Mutating a nanobody against a Bacteroidales polyketide cyclase / dehydrase and lipid transport protein

Target sequence: MSTFKSDERSISASLATVYGRLSDTEGLQRLADGIPAELKEKADIRIDGDNFTLSTPQVGDISFKVSKRVPNERIRLETTSSPLPFSIDIALSAENESETKIRVETKIELNPIIKPMISKPIQNMTDKFAEFLATIQY

Starting nanobody (VHH), numbered sequentially along the chain: QVQLVETGGGLVQAGGSLRLSCATSGFTFSLYGMGWYRQAPGKERELVASIFPKTNTAYADSVKGRFTISRDNAKNTISLEMNSLKPDDTAVYYCNILATSPGKKLNWGQGTQVTVSS

Backbone model:
């Protein structure tokens, strides 16, 4: 198991507000907006309820699902179909009544041979997603 | 249930060739990255070659230019063509997916023995 963690970032909104925005019916679109522009330009994106599909010509189709919602604590995305399955946790905690800390954690079971080639891209994706989530208007 | 059946191993002299085959079932094969792995006596299992659904491939340095991985999505199989075999290629060869969901373990087949004599 390889785990890639972003730094914690502060959001000037209450924990309930942040969780609500990320978990509501438009939340998956907000999360999809955080996909790197480089990947978006090369891929078709389709959203249907809690399901998200990214179709790429080079690697293939990657499908995601919101697999777990822990109120005011955690939202988990998991690949439902991917050449390399992984999960992403969005971890939330209250800093105080009006501020929220957010961190992104990516988990994947990598073989040691491919790990050196893919660890930096995964860490970079994890960090950029956390940056994006901190910039959303809550 | 995921099942993986490796075939095509055997005894071959150095410089010879073998072609391994892997029959898969119990999952949607065409959507996964696949690999050939090997385990030599006293060593840990290592990835030798990999192939993605869109046929991107990668190889361990020790086998580049000698081994070729391929897949047949219609038959749910992957293959490994091994040329210019060396005694150091002696191992049990296994096929499997490249990664699994976090917290899940990969199930391994029996493998197929490749023995390269000098």
């Amino acid at each position: 198991m390889s785990t890639f963690k972003s730094d914690e970032r502060s959001i000037s909104a209450s924990l309930a507000t942040v969780y609500g925005r990320l978990s509501d019916t438009e939340g998956l679109q907000r999360l999809a907006d955080g996909i790197p522009a480089e990947l978006k330009e090369k891929a078709d994106i389709r959203i249907d309820g809690d399901n998200f599909t990214l179709s790429t010509p080079q690697v293939g189709d990657i499908s995601f699902k919101v697999s777990k919602r822990v109120p005011n604590e955690r939202i988990r995305l998991e690949t439902t179909s991917s050449p390399l399955p992984f999960s992403i946790d969005i971890a939330l905690s209250a800093e105080n009544e009006s501020e929220t800390k957010i961190r992104v954690e990516t988990k994947i079971e990598l073989n040691p041979i491919i790990k050196p080639m893919i660890s930096k891209p995964i860490q970079n994706m994890t960090d950029k997603f956390a940056e994006f989530l901190a910039t959303i208007q809550y | 249930q995921v099942q993986l059946v490796e075939t095509g191993g055997g005894l071959v002299q150095a410089g010879g060739s073998l072609r391994l085959s892997c029959a898969t079932s119990g999952f949607t094969f065409s959507l996964y990255g696949m690999g050939w792995y090997r385990q030599a006596p006293g060593k840990e299992r290592e990835l030798v070659a990999s192939i993605f659904p869109k046929t991107n491939t990668a190889y361990a340095d020790s086998v580049k230019g000698r081994f070729t991985i391929s897949r047949d999505n219609a038959k749910n199989t992957i293959s490994l063509e091994m040329n210019s075999l060396k005694p150091d290629d002696t191992a049990v060869y296994y096929c499997n997916i490249l990664a699994t969901s976090p917290g899940k373990k990969l199930n391994w087949g029996q493998g197929t023995q490749v023995t390269v004599s000098s």

All structures here are computed rather than measured, as is every judgment of whether a mutation strengthens, weakens or preserves binding.

1. How are Leu31Ile and Gly33Ala together expected to affect binding relative to the starting design? It is likely much improved. In the binder's CDR1, Leu31 only grazes target Ser81, Ser82 and Pro83, whereas Ile31 rests against Ser81. Ala33 keeps the glycine's backbone hydrogen bond with target Pro83 and adds packing against that proline. A closer fit to this loop plausibly explains the gain, though neither mutation can be credited alone. Both are carried forward as the baseline.

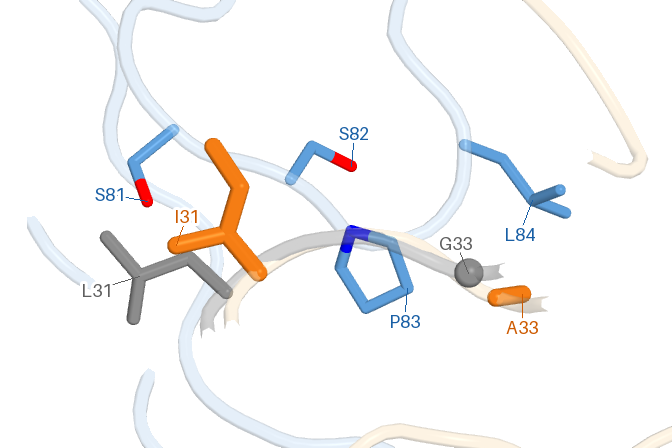
Leu31Ile and Gly33Ala beside target Ser81 to Leu84, with old side chains in gray, new ones in orange and target residues in blue. Only one of the repeated predictions is pictured each time, with dashes for its possible hydrogen bonds; the discussion ignores those that don't recur across predictions.

2. Do Asn56Leu and Thr100Asn make the binder less sticky toward the target? Yes, it is predicted to be less sticky. In CDR2, Leu56 trades the asparagine's packing against target Gln58 for a backbone hydrogen bond. In CDR3, Thr100 has both packing and a backbone hydrogen bond with target Glu109, but Asn100 merely brushes target Pro85. The binder shifts, its Tyr32 leaving target Pro85 and its Tyr37 leaving target Asn111. New contacts from binder Leu47 and Lys54 apparently fail to compensate, and the baseline stays.

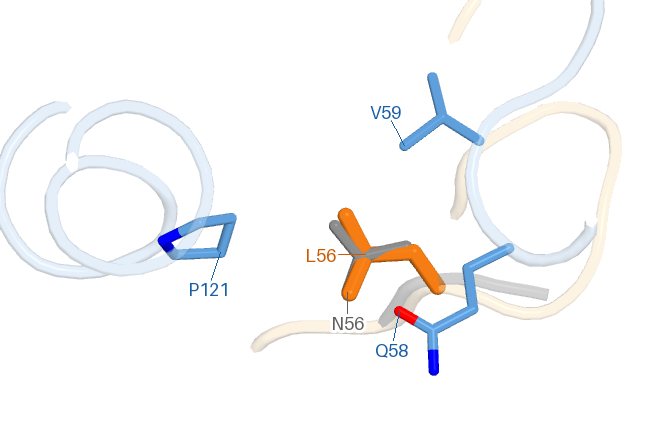
Asn56Leu with target Gln58, Val59 and Pro121, the old binder overlaid on the new pose.

3. What is the verdict on Thr55Gln with Ala99Met: tighter, looser or the same? Much looser, by prediction. In the baseline, CDR2's Thr55 skims target Pro57 and Gln58, while CDR3's Ala99 nestles among target Leu84, Ile108 and Leu110. The mutant cannot be placed reliably, so its contacts are unknown. Methionine may be too long for the alanine's space, but the glutamine could also contribute. Neither is kept.

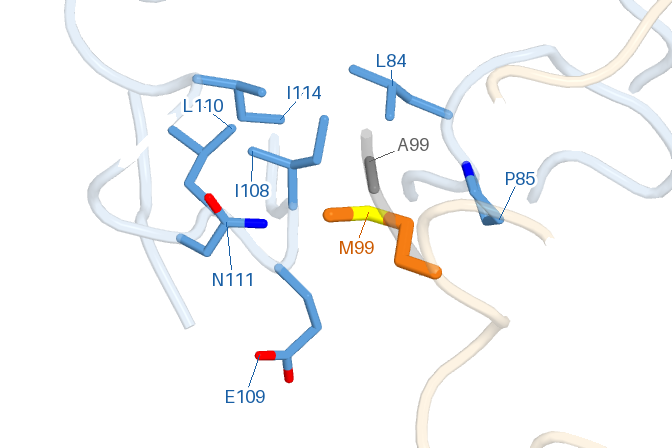
Ala99Met among target residues including Leu84, Ile108 and Leu110.

4. What binding outcome is expected from Asn56Leu with Ala58Leu? It is likely comparable to the baseline. Binder Leu56 again exchanges packing for a backbone hydrogen bond with target Gln58, and binder Lys54 gains contact with target Gln58 and Val59. Position 58 of CDR2 finds no lasting partner as either alanine or leucine, so its added hydrophobic surface seems to go unused. The baseline is unchanged.

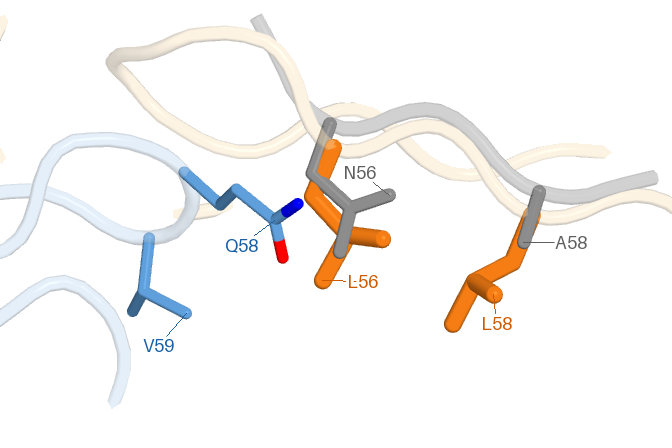
Asn56Leu and Ala58Leu with target Gln58 and Val59.

5. With Ala33Phe and Phe52Ile, does the binder lose its grip? Yes, its predicted hold is far weaker. Binder Ala33 and Phe52 both lie against target Pro83, and Phe52 also meets target Val59. No dependable complex emerges for the mutant. A ring at 33 could crowd the close backbone approach to Pro83, while isoleucine at 52 removes an aromatic face of the kind that suits proline. Both mutations are dropped.

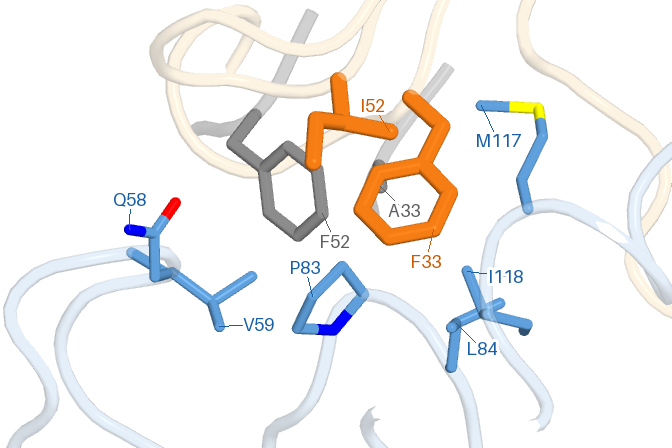
Ala33Phe and Phe52Ile with target residues including Val59, Pro83 and Leu84.

6. Is binding tighter, looser or the same with Tyr32Gly and Ala33Phe? It is computed to be much looser, again without a trustworthy structure. Glycine removes the CDR1 ring that leans on target Pro85, and phenylalanine adds bulk where alanine fits against target Pro83. Ala33Phe is shared with the previous step, which suggests crowding, although it is never tested alone. The baseline stands.

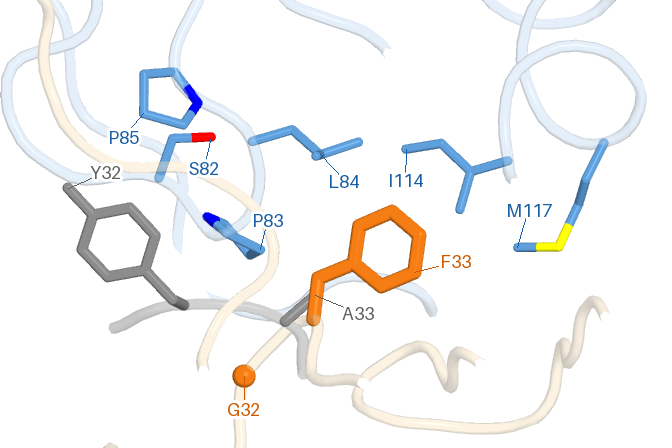
Tyr32Gly and Ala33Phe with target residues including Ser82 to Pro85.

7. How should Thr100Ile with Gly103Ser compare with the baseline? Binding is likely severely impaired. In CDR3, Ile100 still touches target Glu109 but lacks the threonine's backbone hydrogen bond to it. Ser103 loses the glycine's faint contacts with target Met1 and Glu109, and binder Pro102 leaves target Phe86. Since isoleucine has the same backbone groups as threonine, the missing bond suggests an altered loop shape, which either mutation might cause. Neither is retained.

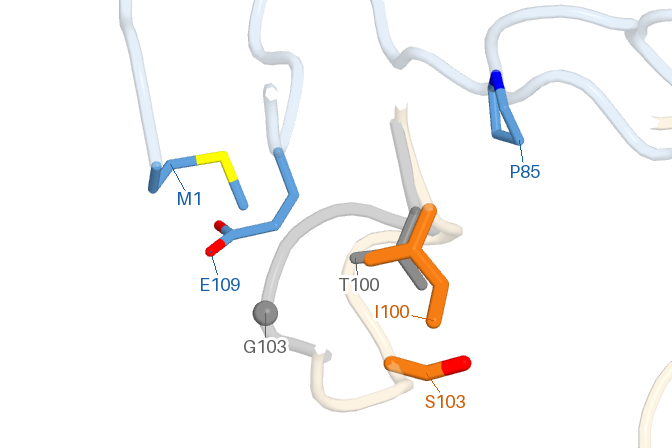
Thr100Ile and Gly103Ser with target Met1, Pro85 and Glu109.

8. Does the binder become less sticky with Ser101His and Gly103Leu? Yes, according to the prediction. In CDR3, Ser101 lightly touches target Pro85 and Glu109, and Gly103 grazes target Met1 and Glu109; neither replacement holds a contact. Binder Pro102 also parts from target Phe86, and binder Tyr37 and Leu106 lose packing against target Asn111. The larger side chains may unsettle the loop while adding nothing themselves. The baseline remains.

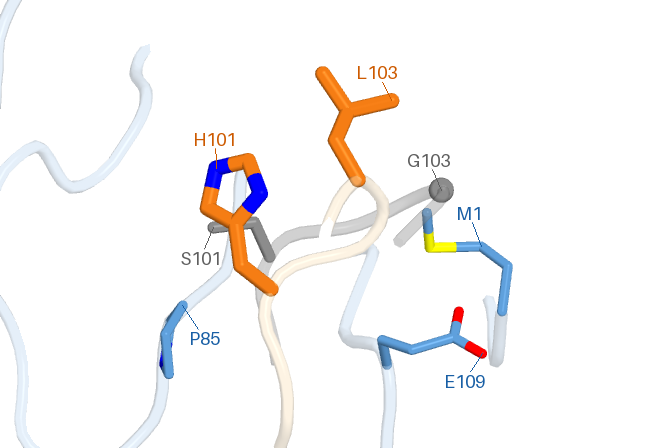
Ser101His and Gly103Leu with target Met1, Pro85 and Glu109.

9. What is the verdict on Tyr32Met, Gly103Ala and Leu106Asn: tighter, looser or the same? Looser, as modelled. Binder Met32 gives up the tyrosine's packing against target Pro85 and only skims Ser82 and Pro83. In CDR3, Ala103 has no stable partner, and Asn106 loses the leucine's contact with target Asn111. The binder moves, pulling its Tyr37 off target Asn111 and Ile113, although its Leu47 and Phe52 reach target Ile113 and Met117, respectively. The loss cannot be assigned to one mutation, and all are discarded.

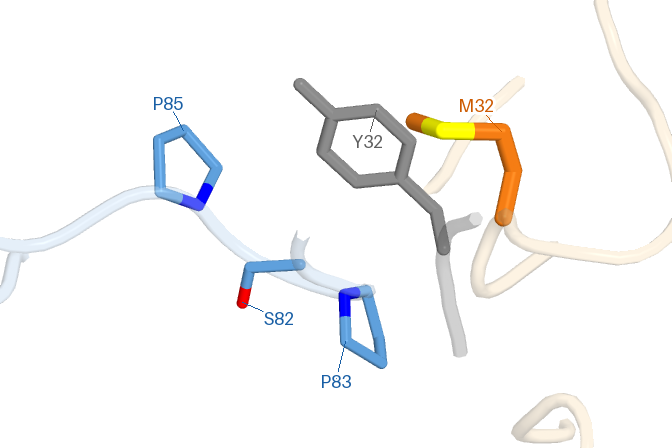
Tyr32Met with target Ser82, Pro83 and Pro85.

10. What is the expected effect of Gly103Asp with Leu106Gly? Binding is likely much impaired. Neither new CDR3 residue engages the target, so the leucine's packing against target Asn111 disappears. That asparagine also loses its hydrogen bond and packing with binder Tyr37, and its backbone hydrogen bond with binder Leu98. Removing one glycine and adding another may change the loop's preferred shape, which would explain effects beyond the mutated sites. The baseline is kept.

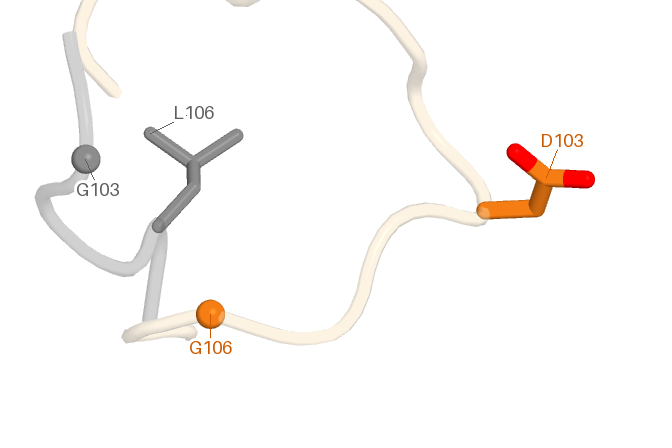
Gly103Asp and Leu106Gly, the old binder overlaid on the new pose, with no target residue near enough to draw.

11. Do Leu98Ile, Thr100Asn and Pro102Trp make the binder less sticky? No, it is predicted to be about equally sticky. In CDR3, Ile98 retains packing against target Leu84 and Ile114 but loses the backbone hydrogen bond with Asn111. Asn100 bonds to the backbone of target Pro85 instead of Glu109, and lies against both. Trp102 extends the proline's contacts with target Met1 and Phe86 to Pro85, Lys107 and Ile108. As the pose changes, binder Leu47 and Ser50 gain contacts while binder Tyr32 and Tyr37 lose some. Gains and losses seem to cancel, and the baseline stays.

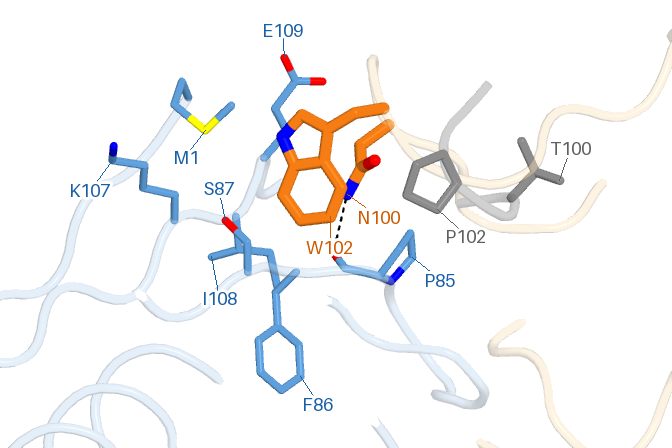
Pro102Trp and Thr100Asn with target Met1, Pro85 to Ser87 and Lys107 to Glu109, the old binder overlaid on the new pose.

12. Do Lys104Leu and Leu106Phe give tighter, looser or unchanged binding? The prediction is looser. In CDR3, Lys104 only brushes target Glu109, whereas Leu104 settles against target Pro85. Phe106, however, loses the leucine's contact with target Asn111, and the hydrogen bonds from binder Tyr37 and Leu98 to that residue go too. The new hydrophobic contact apparently does not repay these losses. Neither mutation is adopted.

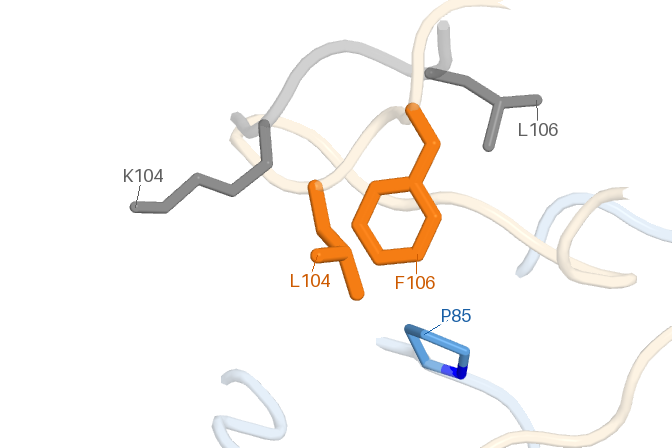
Lys104Leu and Leu106Phe with target Pro85, the old binder overlaid on the new pose.

13. How is binding expected to change with Asn56Leu, Ala58Leu and Lys104Gly? It is likely improved. Where binder Asn56 simply rests on target Gln58, Leu56 adds a backbone hydrogen bond and reaches Val59. Binder Leu58, unlike the alanine, meets target Met117 and Pro121, a hydrophobic helical surface well suited to leucine. Binder Leu98 gains target Ile118, while binder Tyr32 and Tyr37 release target Pro85 and Asn111, respectively. Gly104 loses the lysine's slight touch on target Glu109, yet it is the only difference from step 4. It therefore seems to act indirectly, perhaps letting CDR3 relax so that the leucines can engage. All three mutations enter the baseline.

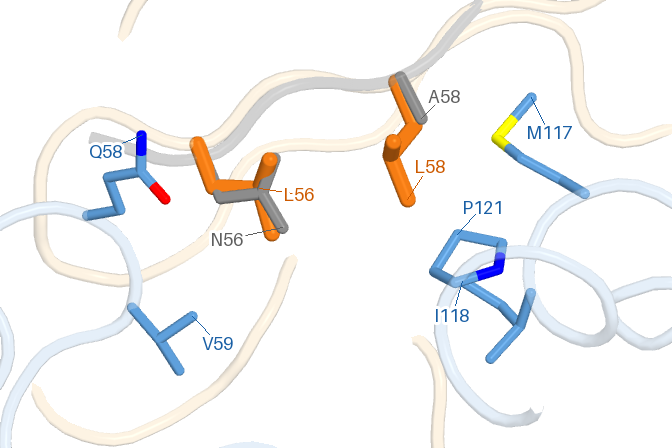
Asn56Leu and Ala58Leu with target Gln58, Val59, Met117, Ile118 and Pro121, the old binder overlaid on the new pose.

14. With Pro53Val and Leu58Tyr, does the binder become less sticky? Yes, far less sticky in the prediction. In CDR2, Val53 keeps the proline's contact with target Pro83 and adds Gly60, while Tyr58 covers target Met117 and Pro121 as leucine does. Binder Leu98 loses target Ile118, but the contacts hardly explain so large a drop. Lost proline rigidity or the tyrosine's bulk might be responsible. The baseline holds.

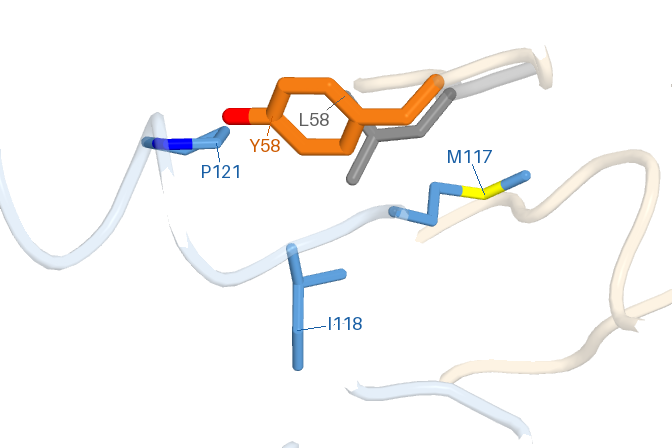
Leu58Tyr with target Met117, Ile118 and Pro121.

15. What is the verdict on Phe52Leu with Leu98Asn: tighter, looser or the same? Much looser, as computed. Binder Phe52 spans target Val59, Pro83 and Leu84, but Leu52 reaches only Val59. Binder Asn98 exchanges target Ile118 for Ile114 and a backbone hydrogen bond with Asn111, and binder Leu58 slips off target Pro121. Binder Tyr37 regains its hydrogen bond to Asn111, so restored polar contacts seem a poor substitute for hydrophobic packing here. Both mutations are set aside.

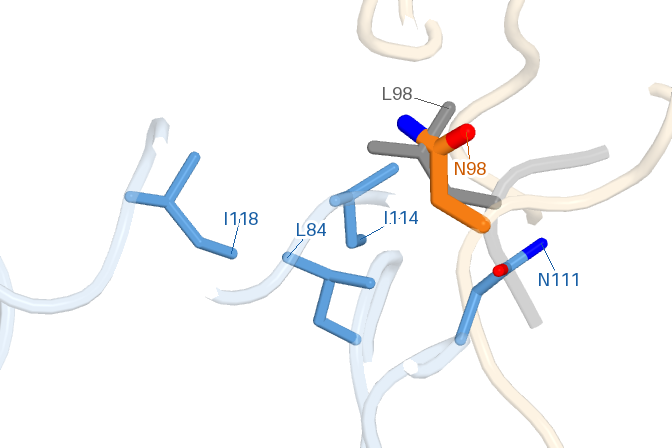
Leu98Asn with target Leu84, Asn111, Ile114 and Ile118.

16. What binding outcome is expected from Lys54Gly with Thr57Ala? It is likely improved over the baseline. In CDR2, Lys54 lies along target Pro57 to Gly60, which Gly54 only skims, and binder position 57 has no lasting contact before or after. Binder Ala33 loses packing against target Pro83, but new backbone hydrogen bonds join binder Thr55 to target Pro57 and binder Ala99 to target Asn111. Smaller residues may let CDR2 align with the target's backbone, though their separate effects are unknown. Both are kept.

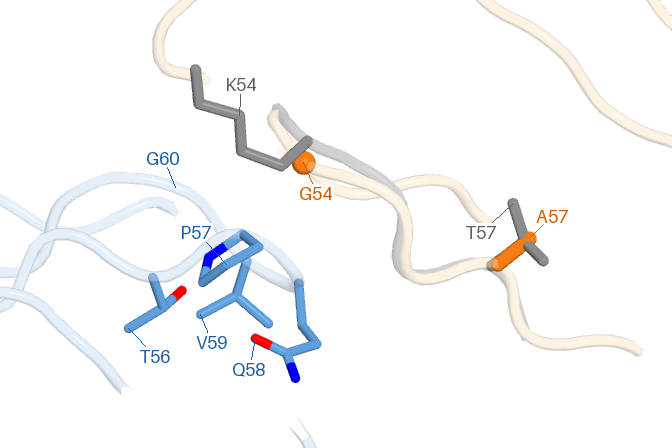
Lys54Gly and Thr57Ala with target Thr56 to Gly60.

The best design overall comes from step 16 and is predicted to bind far better than the start, with a confidently modelled interface. It carries Leu31Ile, Gly33Ala, Lys54Gly, Asn56Leu, Thr57Ala, Ala58Leu and Lys104Gly.

Final sequence: QVQLVETGGGLVQAGGSLRLSCATSGFTFSIYAMGWYRQAPGKERELVASIFPGTLALYADSVKGRFTISRDNAKNTISLEMNSLKPDDTAVYYCNILATSPGGKLNWGQGTQVTVSS

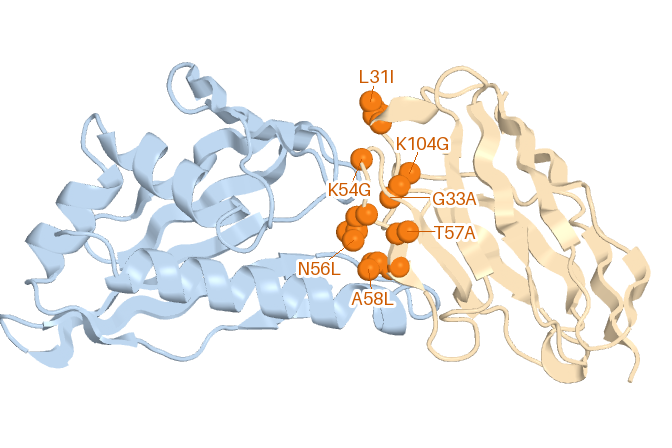
The whole final complex, with the target in pale blue, the binder in pale orange and side chains that differ from the start as orange spheres.

Against this target, the predictions favor hydrophobic packing edged by backbone hydrogen bonds. On the binder, that means aromatic Phe52 across target Val59, Pro83 and Leu84, rigid Pro53 beside target Pro83, and aliphatic side chains at 58 (against target Met117 and Pro121) and 98 (against target Leu84, Ile114 and Ile118). Framework Tyr37 and Leu47 cover target Ile113 and Ile114. Binder Thr55 and Leu56 pair with the backbone of target Pro57 and Gln58, while binder Ala99 bonds to target Asn111 and binder Thr100 rests on target Leu84. The favored combinations also place isoleucine at binder position 31 and small residues at 33, 54, 57 and 104.

The predictions disfavor variants with bulk at binder positions 33 or 99, no ring at 32 or 52, asparagine at 98, valine at 53 paired with tyrosine at 58, or replacements for Gly103 or Leu106. Because the mutations come in groups, these cautions rest on combinations rather than on single residues.